# Mutating a nanobody against a DUF4314 domain-containing protein

The target is a DUF4314 domain-containing protein, with the sequence: MDEMNKKRIEVLKLQYPKGCTVELVHMDDEQAPPKGTKGVVIQVDDIGTLHVAWETGSTLGVVPGVDMVRKPGEEIPRHKIF

The starting nanobody, numbered sequentially along its chain, is: QVQLVESGGGLVQPGGSLRLSCAASGFTFSDFVMTWVRQAPGKGPEWIADIQSGGGTLRDDSTKGRFTISRDNAKNTLYLQMTSLKPEDTALYYCTASRRFPFGDSGSYEYRGPGTQVTVSS

A model of the two together, with the target as the first chain:
Amino acid sequence: MDEMNKKRIEVLKLQYPKGCTVELVHMDDEQAPPKGTKGVVIQVDDIGTLHVAWETGSTLGVVPGVDMVRKPGEEIPRHKIF
Amino acid sequence: QVQLVESGGGLVQPGGSLRLSCAASGFTFSDFVMTWVRQAPGKGPEWIADIQSGGGTLRDDSTKGRFTISRDNAKNTLYLQMTSLKPEDTALYYCTASRRFPFGDSGSYEYRGPGTQVTVSS
């Protein structure tokens, strides 16, 4: 089971490499940037959180299973995570 | 009572295709992240893909896009479309359900099915 989570995180790191541009779809936080805010991925950490430098100056992380981002130009599924 | 029942496995020649189904009952299917896992004899479980209720997916790239996870929330059914099957794909395939992505120490799940056997052989 630990190995399966490590693979999931490795896949997330491949999908969202450092420097990747993302757009906020949903974040469950009162301090969240507005929907549609763009940011640049700083890293995906070892627990699967996407650390993002948002254009607003925020650095709030994207939590899989709770928050939602997309890459620009992607068609967005209607879901809480990616 | 909760049930997950996989079907669609069987014996198939290399290069063939199979579509696996996982029929769910006894819980609100649309609230759950669904997962396909496989386990070959003498090996540990191998994660294939996750799919959220809204269709967002996370997939292990080692299958080079040969496997596609999907779901039909109206039918409470999870699918795995497999193409270009190889002998190394031989395994027991089972589905799991969890309200959240199974991150953390164990990749926990709330429910697991008994699995369906896929055997790829001449």
């Amino acid at each position: 089971m630990d190995e399966m989570n490590k693979k999931r995180i490795e896949v997330l790191k491949l999908q969202y490499p450092k420097g990747c541009t993302v757009e906020l779809v949903h974040m469950d936080d009162e301090q969240a940037p507005p929907k549609g805010t763009k940011g640049v991925v700083i890293q995906v950490d070892d627990i699967g959180t996407l650390h993002v430098a948002w254009e607003t100056g925020s650095t709030l992380g994207v939590v899989p299973g709770v928050d939602m981002v997309r890459k620009p130009g992607e068609e967005i599924p209607r879901h809480k995570i990616f | 009572q909760v049930q997950l029942v996989e079907s669609g496995g069987g014996l198939v020649q290399p290069g063939g295709s199979l579509r696996l189904s996982c029929a769910a009952s006894g819980f609100t299917f649309s609230d759950f992240v669904m997962t396909w896992v496989r386990q070959a004899p003498g090996k540990g479980p191998e994660w294939i893909a996750d799919i959220q209720s809204g269709g967002g997916t996370l997939r292990d790239d080692s299958t080079k896009g040969r496997f596609t996870i999907s779901r039909d929330n109206a039918k409470n059914t999870l699918y795995l479309q497999m193409t270009s099957l190889k002998p190394e794909d031989t395994a027991l395939y089972y589905c799991t359900a969890s309200r959240r992505f199974p991150f953390g120490d164990s990749g926990s799940y709330e429910y697991r099915g008994p699995g369906t056997q896929v055997t790829v052989s001449s």

All structures and binding effects here are inferred by computation, not measured.

1. We begin with G56->S/F103->D/S106->R in the nanobody, and the calculation disfavors it. The mutations add a small polar side chain to CDR2 and two charges to CDR3, one replacing an aromatic ring. Neither this design nor the start can be placed reliably on the target, so contacts cannot explain the result. The start remains our parent, the best design so far.

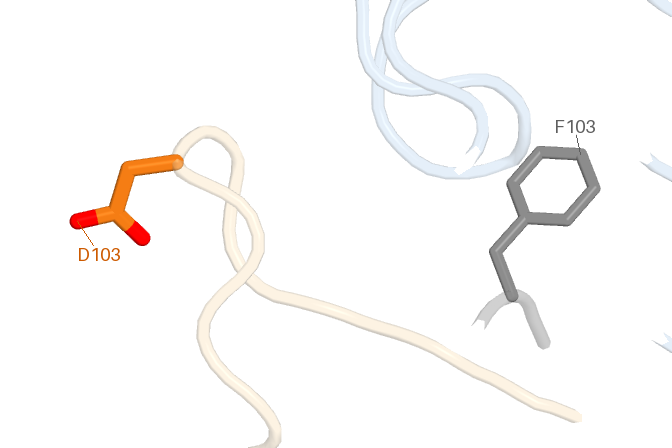
F103->D, with the old binder laid onto the new pose, the old side chain gray and the new one orange; target residues are blue in close-ups, but none is near enough to draw here. Here and below, any dashes link polar atoms that lie close in one sampled model; a bond that most other predictions lack is treated as absent in the text.

2. Next comes T35->Q in CDR1, and predicted affinity decreases. A short, branched side chain becomes a longer amide, but without a trustworthy binding arrangement we cannot say what either touches. We keep the parent.

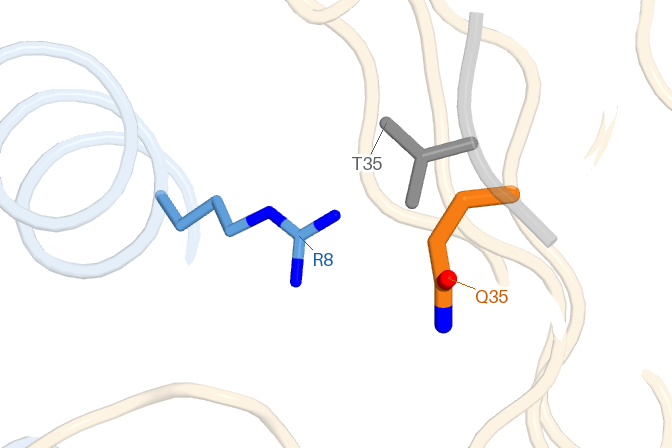
T35->Q, with target R8.

3. The combination D50->G/F103->T/S106->D is inferior by the score. CDR2 loses a carboxylate, while CDR3 gains one and gives up a ring. The binder's placement is still uncertain, and no single mutation can be blamed. None is kept.

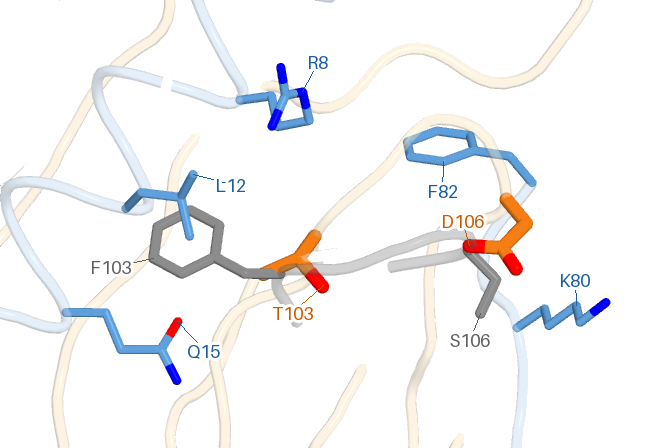
F103->T/S106->D, with the old binder laid onto the new pose and target R8, L12, Q15, K80 and F82.

4. With G56->Q alone, predicted affinity stays about the same. Glutamine offers hydrogen-bonding groups at a CDR2 position that had no side chain, but the model still finds no dependable way for the proteins to meet. The parent stands.

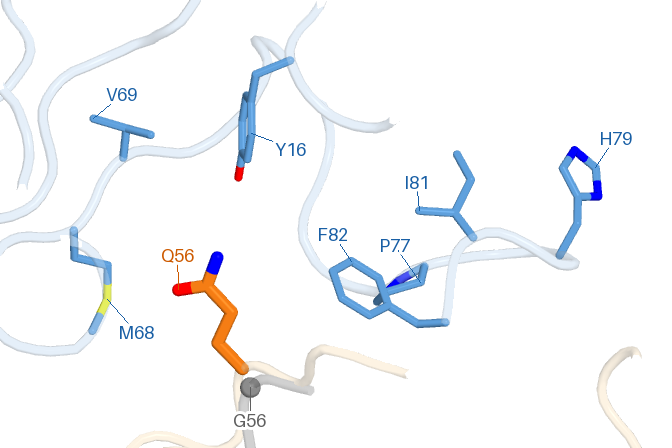
G56->Q, with target residues including M68, V69, P77 and H79.

5. L58->P/R59->A/S106->E is predicted to impair binding. Proline constrains the CDR2 backbone, and the other two mutations make the nanobody more negative. Either effect might matter, though we have no reliable contacts to consult. We stay with the start.

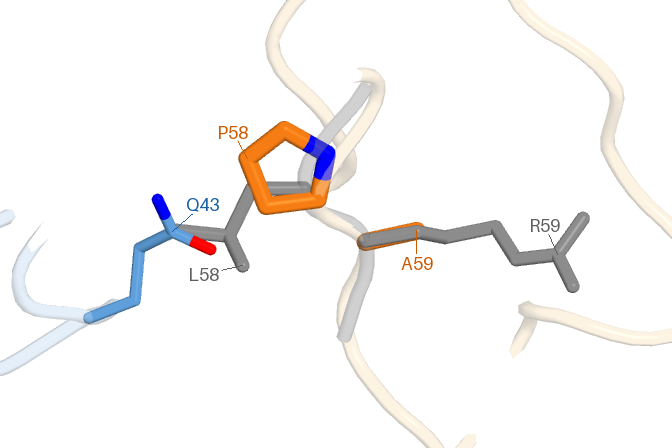
L58->P/R59->A, with the old binder laid onto the new pose and target Q43.

6. G54->Y/G56->Q/R59->K, all in CDR2, is favored by the calculation, and for the first time we have a credible interface. The binder's Y54 rests against target M68 and K80. Its Q56 contacts target M68 and I76 and hydrogen-bonds to the backbone of V69, while its K59 only grazes target V11. A tyrosine ring suits the flexible hydrocarbon stretches of methionine and lysine, so it plausibly supplies a foothold that glycine cannot. Still, we know only that G56->Q was not enough alone. All three mutations pass into the new parent.

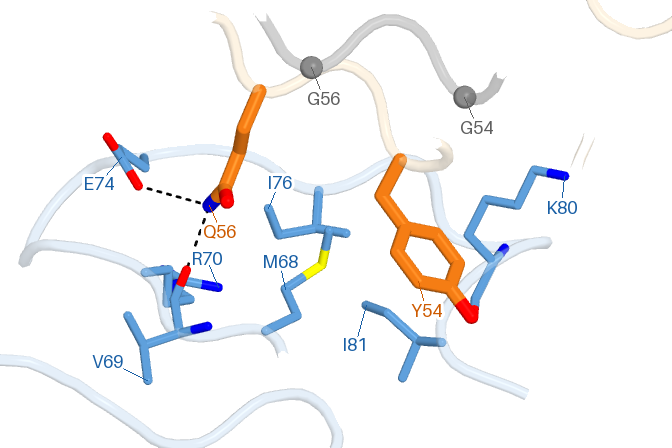
G54->Y/G56->Q, with target residues including M68, V69, I76 and K80.

7. Now take D50->Y in CDR2, which is predicted to destabilize the complex greatly. In the parent, D50 lies against target R8 and forms a salt bridge with it. With tyrosine there, the nanobody no longer has a well-defined position on the target. The likely reason is that R8 loses its charge partner, and the larger ring may also crowd the site. We retain D50.

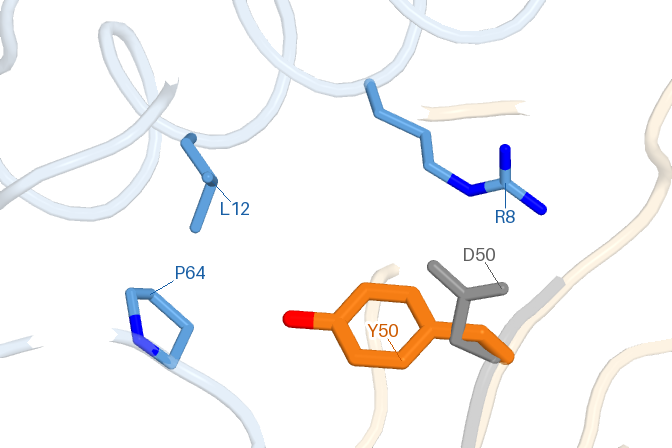
D50->Y, with the variant laid onto the earlier design's pose and target R8, L12 and P64.

8. For Y54->E/T57->S/P102->E, predicted affinity decreases. The parent's Y54 contacts target M68 and K80, its T57 brushes target Q15, and its P102 sits against target R8 while making a backbone hydrogen bond to N5. After the mutations, the binding arrangement becomes uncertain. Replacing two rings with carboxylates may sacrifice packing that nearby positive charges cannot make up for, though the effects are not separated. We discard this design.

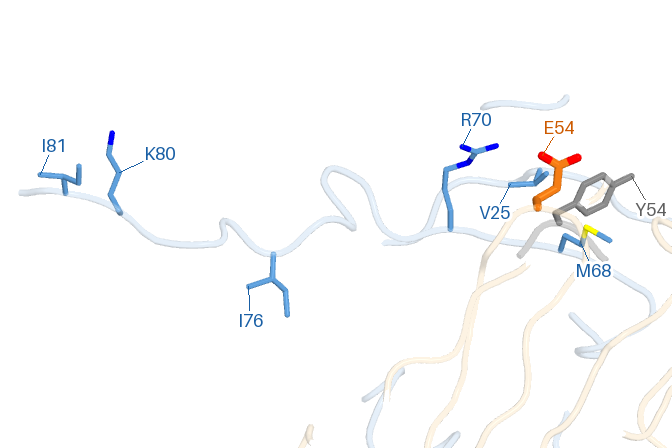
Y54->E, with target residues including M68, R70, I76 and K80.

9. R99->Q in CDR3 is about level with the parent by the score. Arginine makes only glancing contact with target G65, and glutamine makes no consistent contact at all. This charge seems to matter little to the interface, and we do not carry the mutation forward.

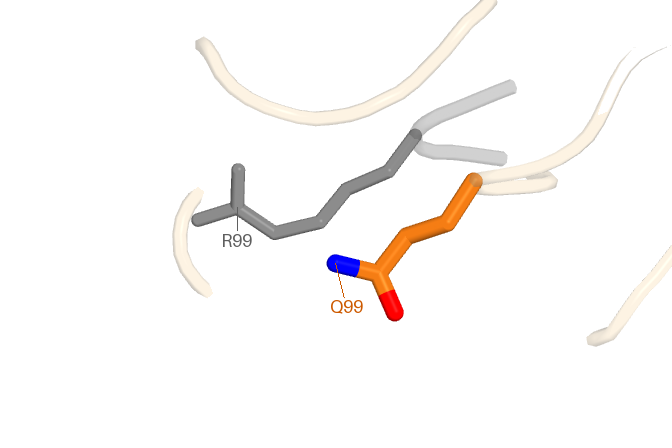
R99->Q, with no target residue close enough to draw.

10. F101->W/G104->L/Y109->E, all in CDR3, is predicted to stabilize the complex. The binder's W101 keeps the contact that phenylalanine had with target P64 and also reaches L12. Its L104 meets target V63, whereas glycine only skimmed target N5. Binder position 109 has no lasting contact before or after. Added hydrophobic surface may outweigh two losses in CDR2, where Y54 leaves target K80 and Q56 leaves target M68. We cannot divide the credit, and the whole set joins the parent.

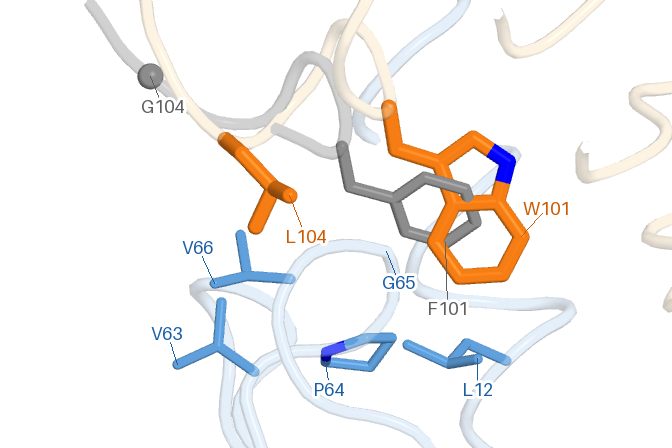
F101->W/G104->L, with target L12, V63, P64, G65 and V66.

11. With L58->G in CDR2, predicted affinity decreases sharply. Leucine nestles against R8, V11 and L12 on one face of a target helix, and the glycine design cannot be placed with confidence. Removing the side chain probably uncovers this largely nonpolar patch and may loosen the binder's backbone too. L58 stays.

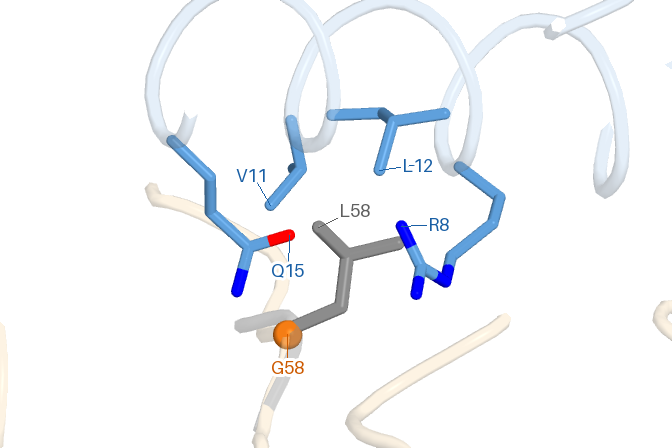
L58->G, with target R8, V11, L12 and Q15.

12. Y54->M is disfavored by the calculation. Tyrosine in this parent touches target M68 and I76; methionine touches M68 and K80, and the binder's Q56 regains its contact with target M68. The contacts alone do not explain the decline. Perhaps a flat, rigid ring fits this surface better than a flexible chain does. We keep tyrosine.

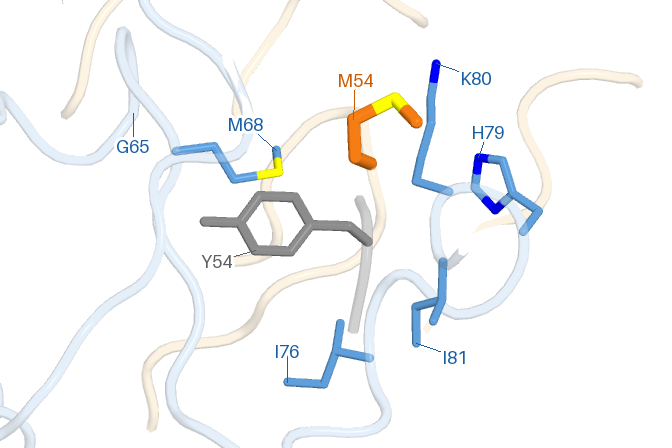
Y54->M, with target residues including M68, I76 and K80.

13. S53->N/P102->N/L104->Y is predicted to destabilize the complex. Binder position 53 grazes target K80 either way. The binder's N102 preserves the backbone hydrogen bond to target N5 but loses proline's packing against R8. Its Y104 trades target V63 for I47, adding a hydrogen bond to that residue's backbone. A new hydrogen bond is thus no guarantee of progress, and here it may fail to repay the lost packing. The parent is unchanged.

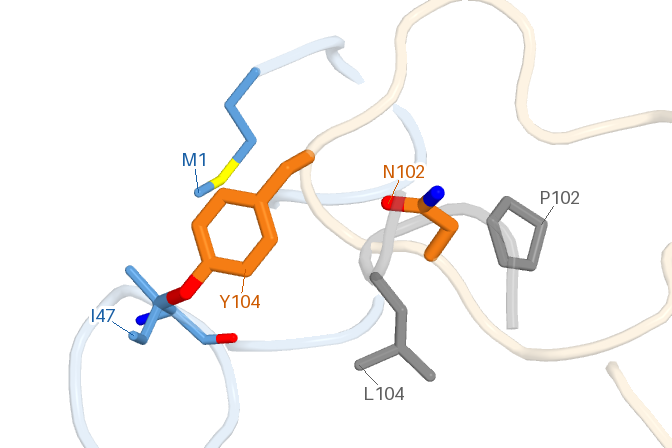
P102->N/L104->Y, with the old binder laid onto the new pose and target M1 and I47.

14. F103->Y adds a single hydroxyl to CDR3 and is predicted to improve binding. Phenylalanine already lies against target N5, R8 and I9. Tyrosine keeps those neighbors, reaches target L12 and hydrogen-bonds to the backbone of target P64, while its own backbone bonds to N5. The ring appears to hold the target helix as the hydroxyl fastens it to the neighboring loop. This becomes the parent.

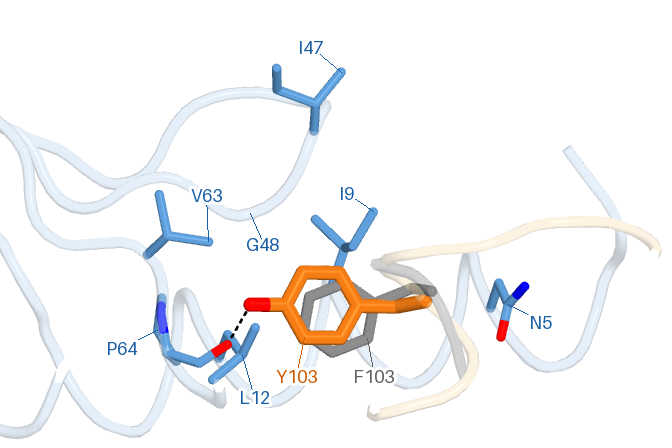
F103->Y, with target residues including N5, I9, L12 and P64.

15. With Q52->D in CDR2, predicted affinity increases. Glutamine only brushes target G65, and aspartate has no persistent partner, so direct contact does not explain the gain. Elsewhere, the binder's Y54 picks up target H79 and K80, while its W101 loses target P64 and its Y103 loses the backbone hydrogen bond to target N5. The shorter, charged side chain may act indirectly, by letting CDR2 settle differently. We carry D52 forward.

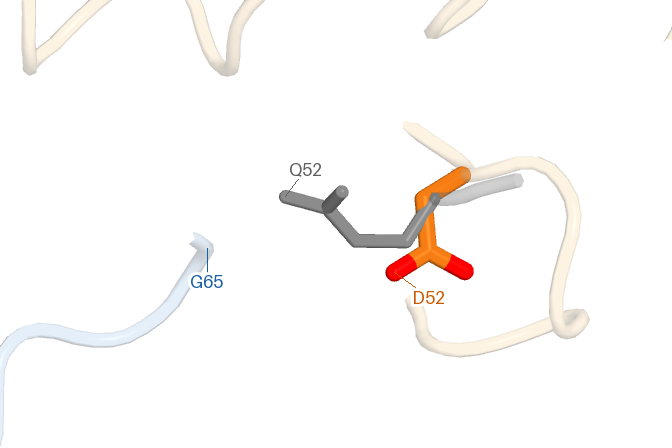
Q52->D, with target G65.

16. Next door, S53->R leaves predicted affinity essentially unchanged. Serine is in marginal contact with target K80, and arginine finds no regular partner. Its extra length and charge seem to be tolerated without being useful, so we keep serine.

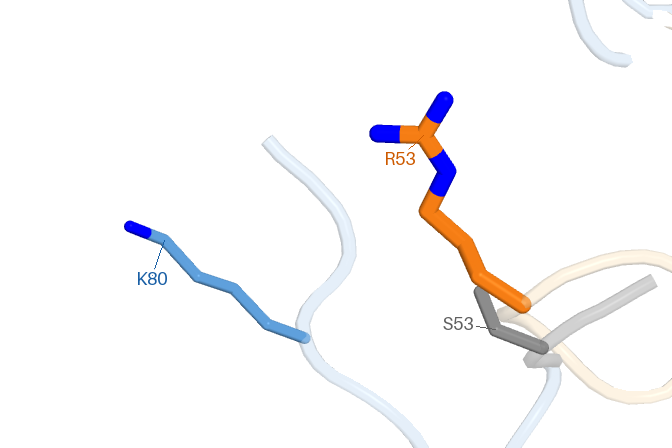
S53->R, with target K80.

17. Y54->L/K59->G/S106->T is far inferior by the score. The binder's L54 holds on to target M68 and K80 but lacks tyrosine's contacts with P77 and H79. Binder position 59 still skims target V11, and position 106 loses faint contacts with target D2 and N5. Elsewhere in CDR3, Y103 recovers its backbone bond to target N5 but stops packing against P64, and L104 gains contact with target V63. Losing the broad ring is a plausible cause, consistent with Y54->M, although a more flexible backbone at 59 could contribute. The parent stands.

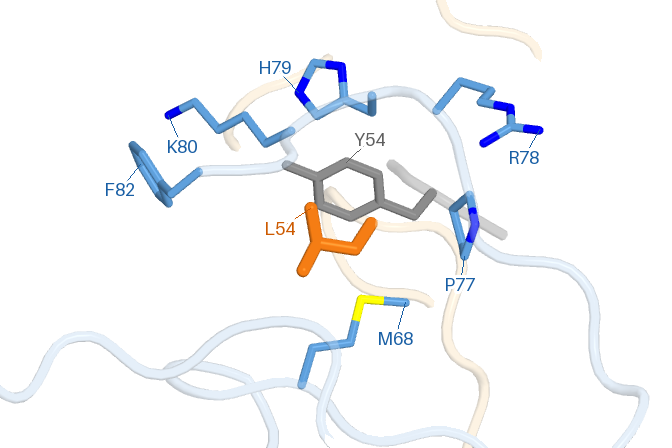
Y54->L, with target residues including M68, P77, H79 and K80.

18. P102->L is predicted to impair binding severely. Leucine keeps neither the backbone hydrogen bond to target N5 nor the packing against R8, and the nanobody shifts on the target. Its V37 now meets target M4, but its Y54 loses target H79 and its Y103 loses target I9 and L12. Proline probably holds CDR3 in a shape that presents the neighboring tyrosine to the helix. We retain it.

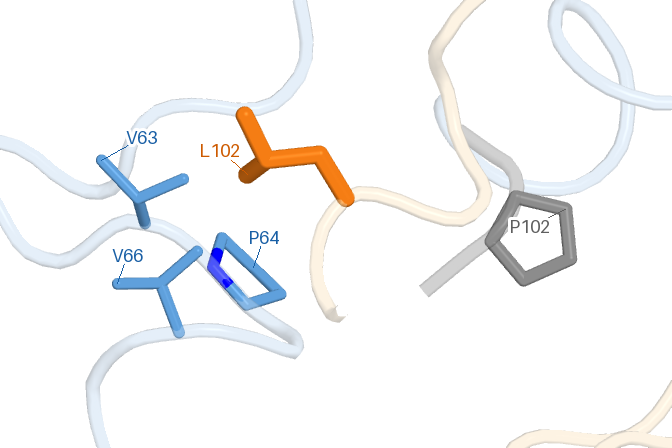
P102->L, with the old binder laid onto the new pose and target V63, P64 and V66.

19. Y103->H is strongly disfavored by the calculation. Histidine still hydrogen-bonds to the backbone of target P64 and contacts R8, I9 and L12, but it loses tyrosine's packing against target N5, G48 and P64. The hydrogen bond alone appears insufficient, since the smaller, more polar ring probably fills this site less well. We keep Y103.

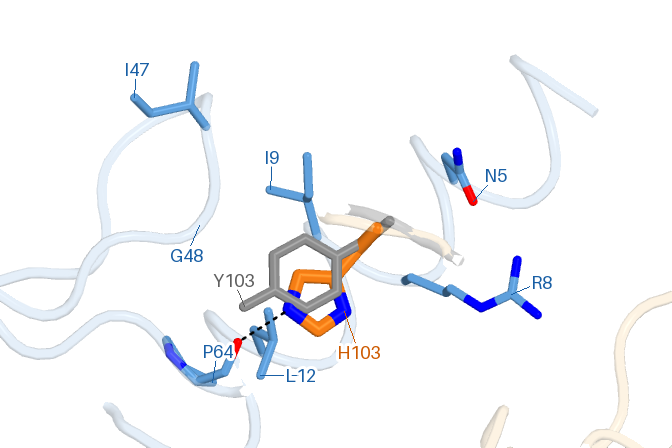
Y103->H, with target N5, R8, I9, L12, I47, G48 and P64.

The best overall is design 15, which carries Q52->D/G54->Y/G56->Q/R59->K/F101->W/F103->Y/G104->L/Y109->E. It is far superior to the start by the score, and its interface is predicted with confidence.

Its sequence is: QVQLVESGGGLVQPGGSLRLSCAASGFTFSDFVMTWVRQAPGKGPEWIADIDSYGQTLKDDSTKGRFTISRDNAKNTLYLQMTSLKPEDTALYYCTASRRWPYLDSGSEEYRGPGTQVTVSS

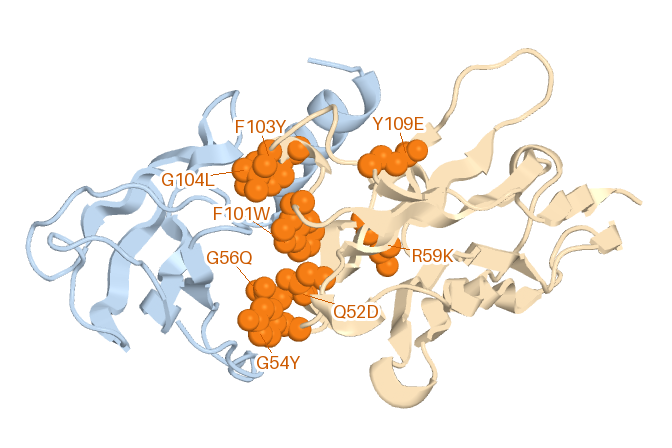
The whole final complex, with the target pale blue, the binder pale orange and the side chains that differ from the start as orange spheres.

So what does this target want from a binder? The predictions favor a close grip on the target helix around R8. The binder supplies a small acidic partner for that arginine with D50, and a hydrophobic side chain against target R8, V11 and L12 with L58. The framework extends this surface, with P45 against target M4 and W47 against target M4, K7, R8 and V11, although neither position is tested by mutation.

In CDR3, the predictions favor proline at 102 followed by tyrosine at 103. Tyrosine combines a large ring with a hydrogen bond to the backbone of target P64, whereas phenylalanine and histidine each offer only part of that. The hydrophobic W101 and L104 are favored as part of a group, with W101 ending up against target G65.

In CDR2, the predictions favor a second foothold, with tyrosine at 54 spread across target M68, P77, H79 and K80. The binder's Q56 shares part of that patch, and its D52 is favored despite having no steady contact.

The calculations argue against replacing the binder's acid at 50 with a bulky neutral ring, stripping the side chain from 58, giving up proline at 102, or exchanging the tyrosines at 54 and 103 for smaller side chains.